# Fitting a nanobody to a helical patch on a DUF1353 protein

How do you grip a surface that is oily in the middle and positively charged at its edges? That is the problem this DUF1353 domain-containing protein poses. Its helices display aromatic and aliphatic side chains alongside lysine and arginine, and a binder has to cover the greasy parts without stranding a charge away from water.

Here is the target: MFIGNIVIDHVEGTTNSFEVVLPFRYKGKKWDVAVKGGWVSDGASVPKIFWNIFPPVAGRYLEAAILHDALYKAEILPRKECDLLFLEAMEELGVKKWKRLTMYYAVRMFGWRVWRSHKGEEVLKAREYIKVKPMKGRK

And here is our starting nanobody: QVQLQESGGGLVQPGGSLRLSCAASGSISSSNIVGWYRQAPGKQREPVAISYSRDVTDYAEPVKGRFTISRDNAQNKVYLQMNSLKPEDTAVYYCWLLNFARSTQSWGQGTQVTVSS

Structure prediction before any mutation:
């Protein structure tokens, strides 16, 4: 469940970069994720084809894509758990089943390339903005 | 860009069967997502059967248990076996392929399926 209003701003001069203007939080089934204001998502964790064939404004999946990019960049959770959080968040945002499964299986198949490309400096900087903890009462 | 060509459509009586075939001009790998969509007159194009991987498929609720998608990656073909056909299955059926390496999707030209007495 996304907590609060998600306020993001497109970074001028870029195709898929967005600044998180106000901090936001996502409470999932297993994980509680917080993203501080000022963090910039470059959209790299979601294949670029989806920005063309599933415009973010039509499905509100942009918030889920930013969450997924944050989780990938910080590398706090295993990649599969980040991908499951992406799927869960898209479902909550009302993304149709065939669209969210298409995007989920795409990141399962190809997300490892982006994951391996992260530099240690990038990961450490992302962890200043992105915090993850288990949901309370989760086994 | 991979080109797709459907075949196997036609006129069939209710309760009958058809097998649609989709030939791809390039390689279909296990990493490609492939599927079948349909468009009935006056309606929007809708997904019918999607193969996300060799082992993971999903079907539209009206066709579950009657339609089966399959792939033959060695022959670069995708199939849709349609059994127990109903008049409401009448539509143009389109093959669809999502190619992540090229950031493209491909559509076939469509094949007409008509289920009528």
């Amino acid at each position: 469940m996304f907590i609060g209003n998600i306020v993001i701003d497109h970074v001028e001069g870029t195709t898929n970069s967005f600044e998180v203007v106000l901090p936001f939080r996502y409470k999932g089934k297993k994980w509680d994720v917080a993203v501080k204001g000022g963090w910039v998502s470059d959209g790299a964790s979601v294949p670029k084809i989806f920005w063309n064939i599933f415009p973010p404004v039509a499905g509100r999946y942009l918030e889920a894509a930013i969450l997924h990019d944050a989780l990938y960049k910080a590398e706090i959770l295993p990649r599969k758990e980040c991908d499951l959080l992406f799927l869960e968040a898209m479902e909550e945002l009302g993304v149709k089943k065939w669209k969210r499964l298409t995007m989920y299986y795409a990141v399962r198949m190809f997300g490892w390339r982006v994951w391996r490309s992260h530099k240690g400096e990038e990961v450490l900087k992302a962890r200043e903005y992105i915090k993850v903890k288990p949901m309370k009462g989760r086994k | 860009q991979v080109q797709l060509q459907e075949s196997g459509g036609g006129l069939v009586q209710p309760g009958g069967s058809l097998r649609l075939s989709c030939a791809a001009s390039g390689s279909i790998s296990s990493s490609n997502i492939v599927g079948w969509y349909r468009q009935a007159p006056g309606k929007q194009r809708e997904p019918v059967a999607i193969s996300y991987s060799r082992d993971v498929t999903d079907y539209a609720e009206p066709v579950k248990g009657r339609f089966t998608i399959s792939r033959d990656n060695a022959q670069n073909k995708v199939y849709l076996q349609m059994n127990s056909l109903k008049p409401e299955d009448t539509a143009v059926y389109y093959c669809w392929l999502l190619n992540f390496a090229r950031s493209t999707q491909s559509w076939g030209q469509g094949t007409q399926v008509t289920v009528s007495s």

Every structure and outcome we discuss reflects how a computational model sees the interface, and none comes from an experiment. We compare each mutant with the baseline, the best design so far.

## The CDR3 edge and the CDR2 face

We begin with S103F in CDR3, and predicted affinity is lower. The binder's Ser103 only grazes the target's Ile49. With phenylalanine there, the model cannot place the nanobody reliably, so we have no new contacts to interpret.

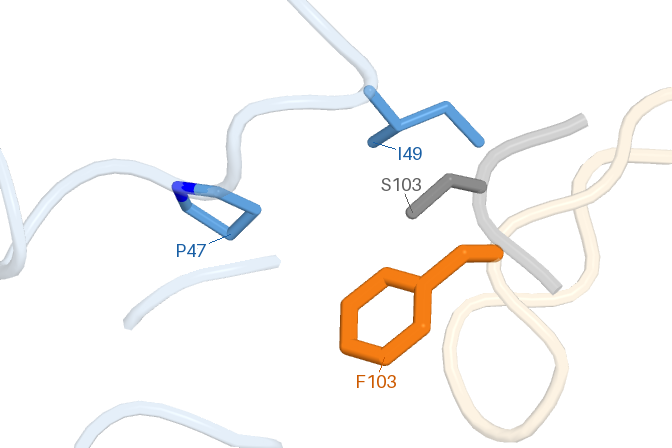
S103F is shown near the target's Pro47 and Ile49, with the old side chain gray, the new one orange and target residues blue. Here and below, any dashes link polar atoms that lie close in one sampled model; only those that persist from model to model count as bonds in the text.

Y52W, in CDR2, scores far below the baseline. The binder's Tyr52 lies against the target's Leu101, Thr102 and Tyr105, while the tryptophan mutant has no dependable docking arrangement. Perhaps the larger ring does not fit along this helix.

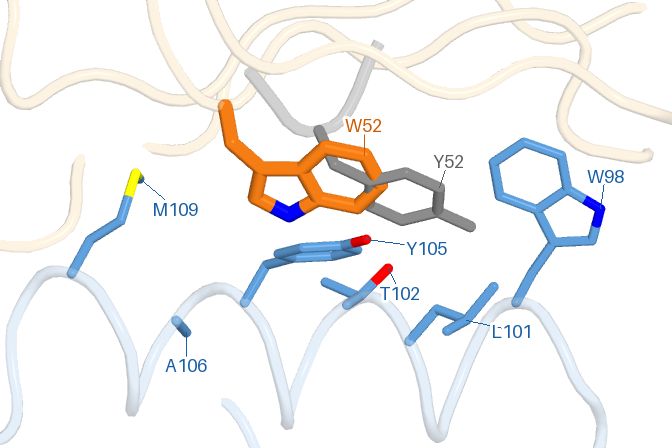
Y52W is shown among target residues including Leu101, Thr102 and Tyr105.

Now take two CDR2 replacements together, S53T and D58Y. This mutant ranks higher. Ser53 had no consistent partner, but Thr53 rests on the target's Tyr105. Binder position 58 gives up a salt bridge to the target's Lys97 and instead packs against that lysine and the neighboring Trp98. The binder's Tyr52 also gains a hydrogen bond to the target's Thr102.

Extra buried surface may be worth more here than an ion pair, though we cannot divide the credit between the replacements. Both go into the baseline.

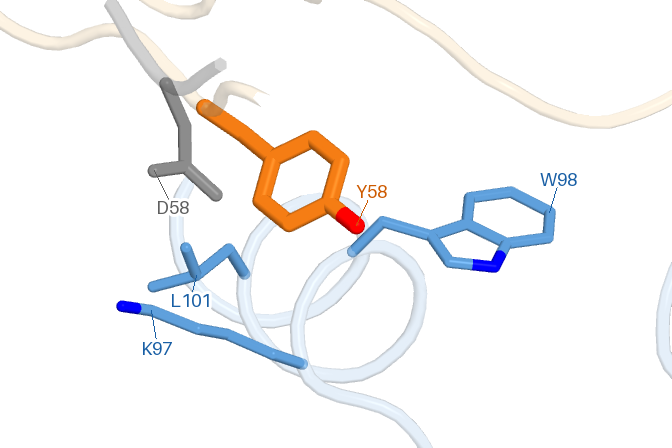
D58Y is shown with the target's Lys97, Trp98 and Leu101.

On this new background, S103F in CDR3 is again predicted to be harmful. This time we can see the phenylalanine lying against the target's Ile49, which serine hardly reaches. That contact does not explain the loss, but it reminds us that added packing need not improve a design.

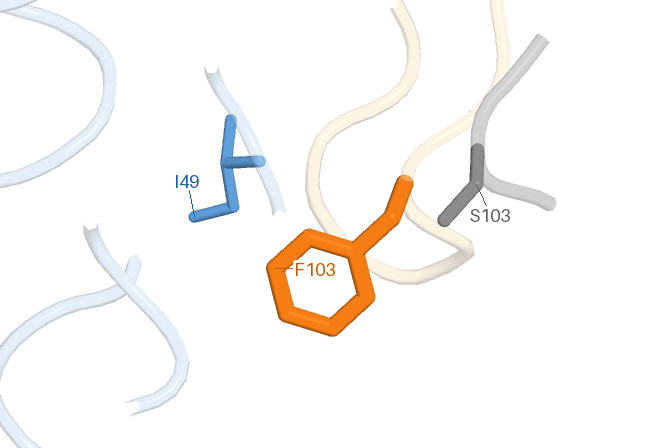
S103F is shown beside the target's Ile49.

## The hydrophobic patch under CDR3 and CDR1

With L98W in CDR3, predicted affinity is much lower. The binder's Leu98 sits against the target's Phe50, and tryptophan leaves the model without a convincing complex. Crowding is a reasonable guess.

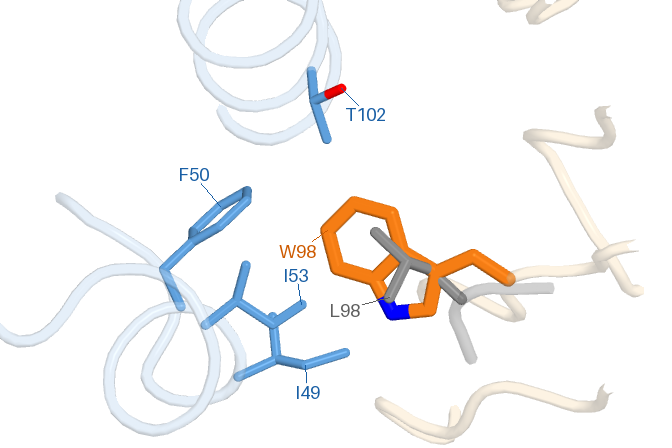
L98W is shown with the target's Ile49, Phe50, Ile53 and Thr102.

L98I, at the same position, ranks about level with the baseline. The contact shifts from the target's Phe50 to its Ile53. An aliphatic side chain of the same size apparently finds a greasy neighbor either way. We keep leucine.

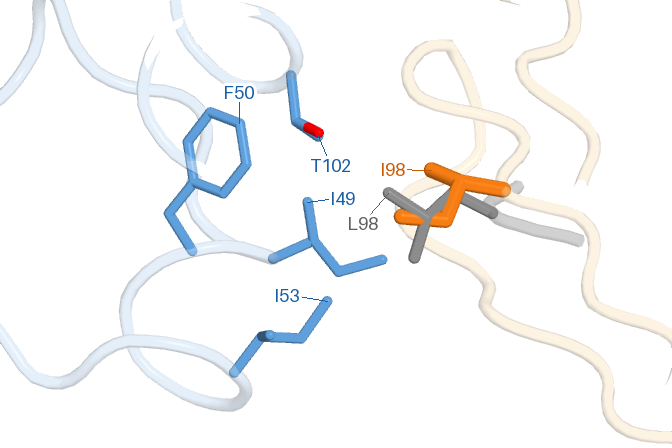
L98I is shown with the target's Ile49, Phe50, Ile53 and Thr102.

Over in CDR1, S31L is predicted to be harmless, with no gain. Serine and leucine both just brush the target's Met109 and Phe110, so the added carbons probably bury little. Serine stays.

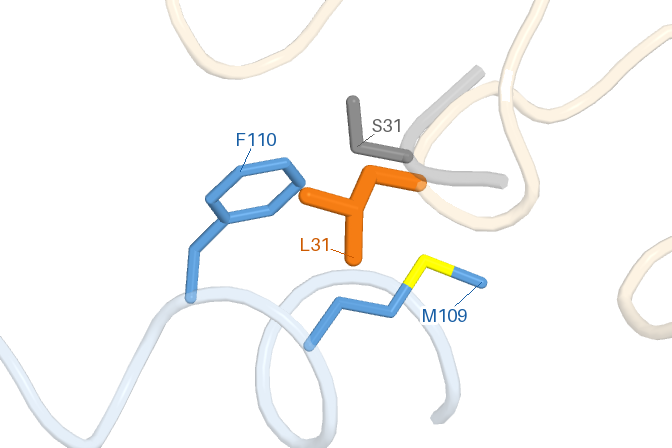
S31L is shown near the target's Met109 and Phe110.

N99D, in CDR3, leaves predicted affinity essentially unchanged. You might expect a negative charge to suit this basic site, but neither asparagine nor aspartate keeps any contact with the target. The baseline retains Asn99.

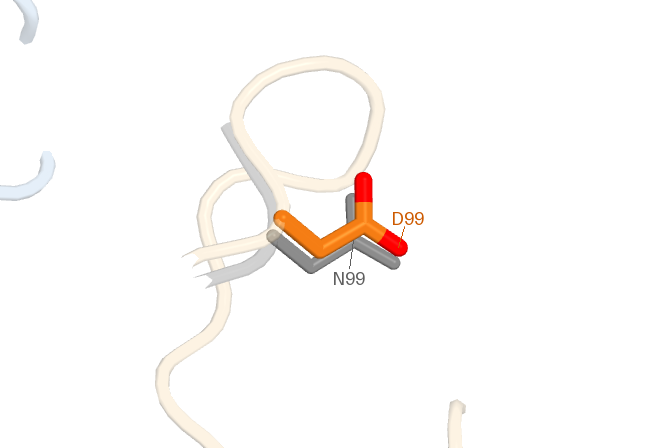
N99D is shown with no target residue close enough to draw.

Next door, F100L scores above the baseline. The binder's Phe100 touches the target's Ile49, Phe50, Ala106 and Phe110. Leucine keeps all of these except Ile49, and the binder's Ile33 also loses its contact with the target's Thr102.

So the contacts alone do not explain the improvement. Possibly a smaller, more flexible side chain settles more comfortably between the target's rings. We carry Leu100 forward.

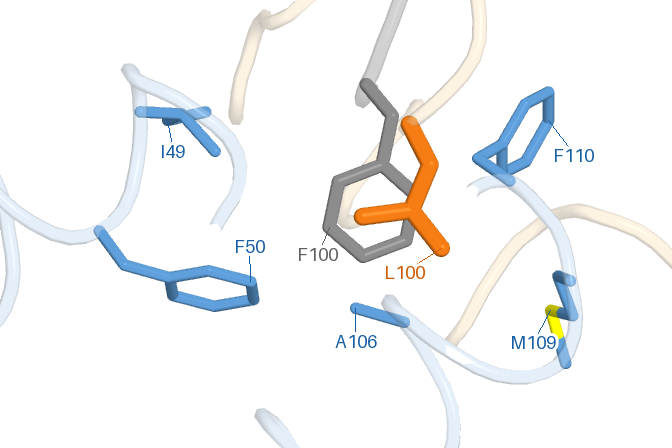
F100L is shown among target residues including Ile49, Phe50, Ala106 and Phe110.

One step along CDR3, A101L ranks about the same as the baseline. Alanine already meets the target's Phe110, and leucine meets the same ring without finding another partner. We stay with alanine.

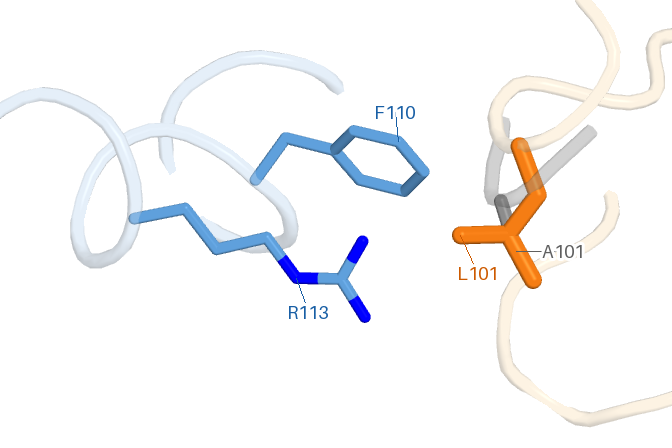
A101L is shown with the target's Phe110 and Arg113.

## The CDR2 aromatics and the base of CDR3

Pair Y52W with Y58L in CDR2, and the mutant ranks far lower. In the baseline, Tyr52 hydrogen-bonds to the target's Thr102 and to the backbone of its Trp98, while packing against target residues Leu101, Thr102 and Tyr105. The binder's Tyr58 covers the target's Lys97 and Trp98.

The mutant yields no trustworthy complex. Y52W alone was already predicted to be very harmful, so it may account for this, and we cannot judge Y58L separately.

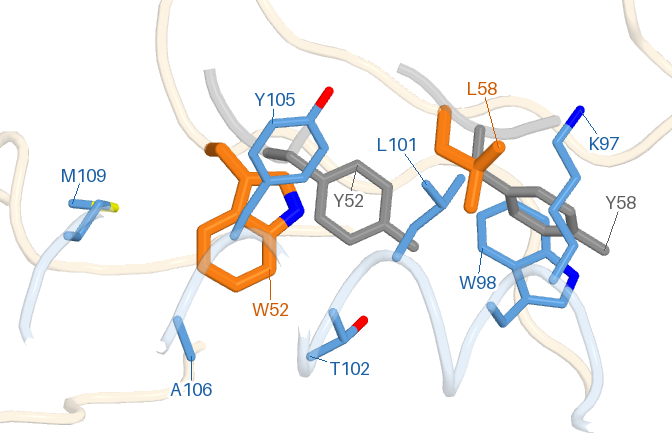
Y52W and Y58L are shown with target residues including Lys97, Trp98, Thr102 and Tyr105.

In CDR3, L98Y with Q105E is predicted to be very harmful. The binder's Leu98 nestles against the target's Ile49 and Phe50, while the binder's Gln105 skims the target's Ile49 and Ile53. After the replacements, the nanobody's placement is uncertain. A bulky ring at binder position 98 may again be the trouble, although the new charge could contribute.

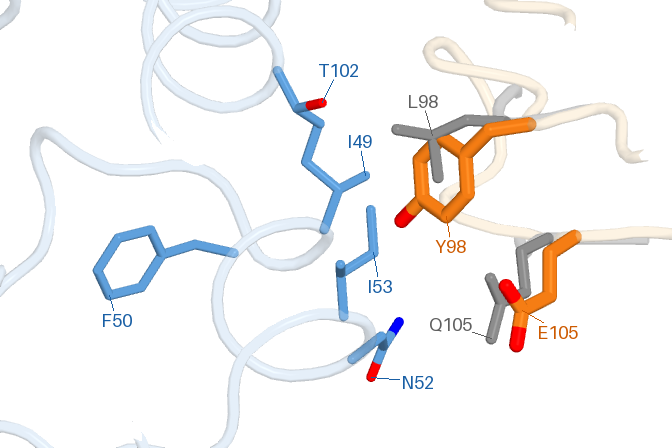
L98Y and Q105E are shown with target residues including Ile49, Phe50 and Ile53.

Back in CDR2, Y52R gives much lower predicted affinity. Tyrosine supplies both ring packing along the target helix and hydrogen bonds, and with arginine no reliable binding arrangement emerges. Arginine can donate hydrogen bonds too, but like tryptophan it probably cannot reproduce tyrosine's geometry. It also brings positive charge toward an already basic helix.

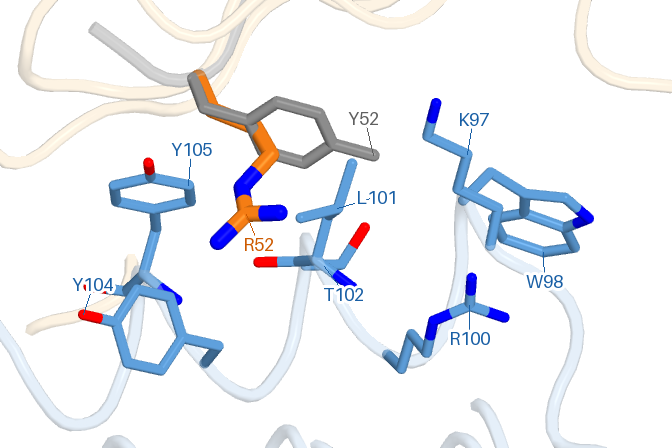
Y52R is laid onto the earlier design's pose, near target residues including Trp98, Leu101, Thr102 and Tyr105.

## Across the three loops

S31K in CDR1, together with V56I in CDR2, scores on a par with the baseline. Binder position 31 touches the target's Phe110 before and after, and binder position 56 remains on the target's Tyr105. The larger side chains find no new partners, and neither is kept.

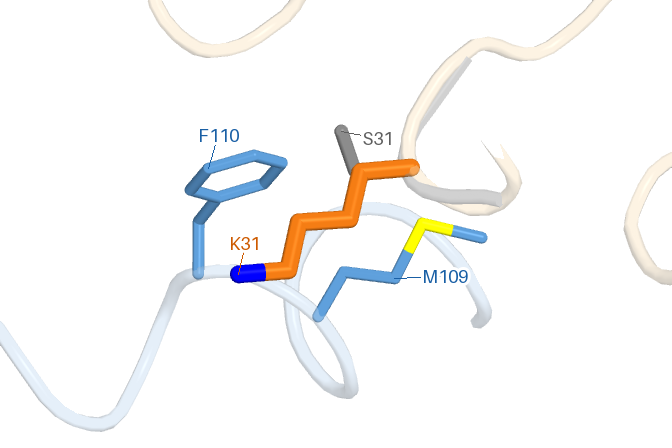
S31K is shown beside the target's Met109 and Phe110.

With S103Q in CDR3, predicted affinity is higher. Where serine only grazes the target's Ile49, glutamine hydrogen-bonds to the target backbone at Lys48 and Ile49 and rests against Lys48. Its longer arm seems to deliver an amide to groups that serine cannot reach and that a phenylalanine ring cannot hydrogen-bond with. Gln103 joins the baseline.

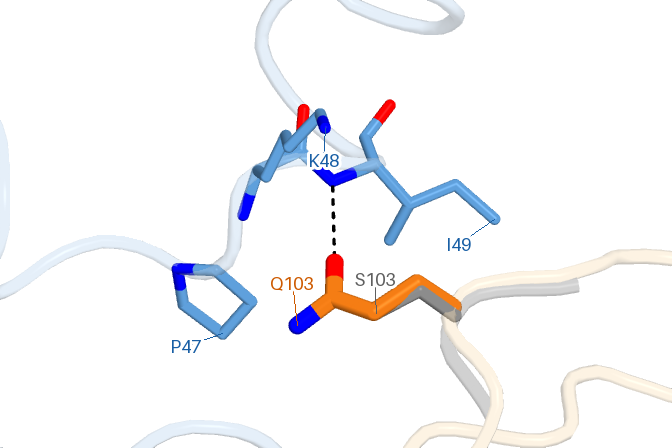
S103Q is shown with the target's Pro47, Lys48 and Ile49.

Combining S31T in CDR1 with Y52D in CDR2 puts the mutant far below the baseline. Beforehand, the binder's Ser31 touches the target's Phe110, and Tyr52 makes its packing contacts and hydrogen bonds along the target helix. Afterward, the model cannot settle on a complex. Losing tyrosine is the likelier cause, since binder position 31 tolerates other replacements, but this pair does not isolate it.

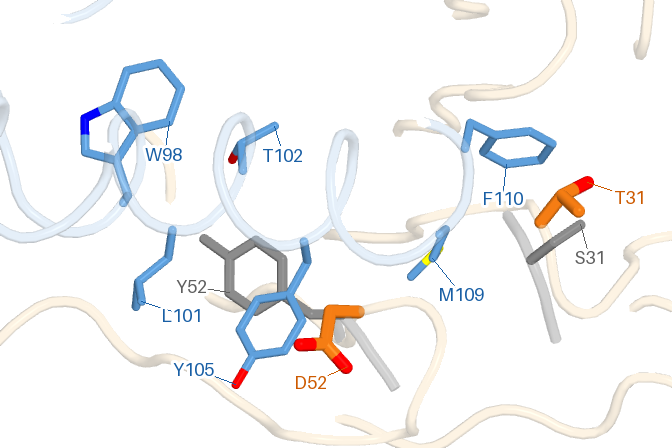
Y52D and S31T are laid onto the earlier design's pose, near target residues including Trp98, Thr102, Tyr105 and Phe110.

## The whole interface

The best design overall carries S53T, D58Y, F100L and S103Q. It ranks far higher than the starting nanobody, and the model has moderate confidence in its interface.

Here is its sequence: QVQLQESGGGLVQPGGSLRLSCAASGSISSSNIVGWYRQAPGKQREPVAISYTRDVTYYAEPVKGRFTISRDNAQNKVYLQMNSLKPEDTAVYYCWLLNLARQTQSWGQGTQVTVSS

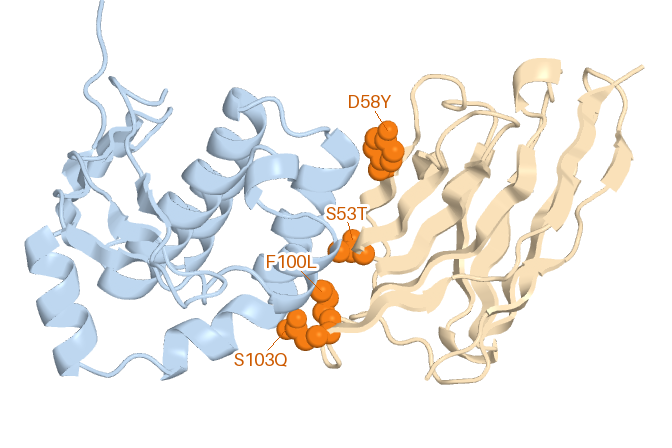
The final complex is shown with the target pale blue, the binder pale orange and the side chains that differ from the start as orange spheres.

So what does this target want? In CDR2, the predictions favor tyrosine at position 52, where one side chain both packs and hydrogen-bonds. Around it they favor Thr53 and Tyr58, tested only as a pair, covering the target's Tyr105, Lys97 and Trp98.

In CDR3, they favor medium-sized aliphatic side chains over the patch around the target's Phe50 and Phe110: leucine or isoleucine at binder position 98, and leucine at 100. At binder position 103, they favor glutamine, which reaches the target's backbone. The larger side chains tried at binder positions 31, 56 and 101 bring no predicted benefit, and neither does a negative charge at 99.

As for what to avoid in the binder, the predictions argue against replacing Tyr52, putting a large aromatic ring at position 98, or using phenylalanine at position 103.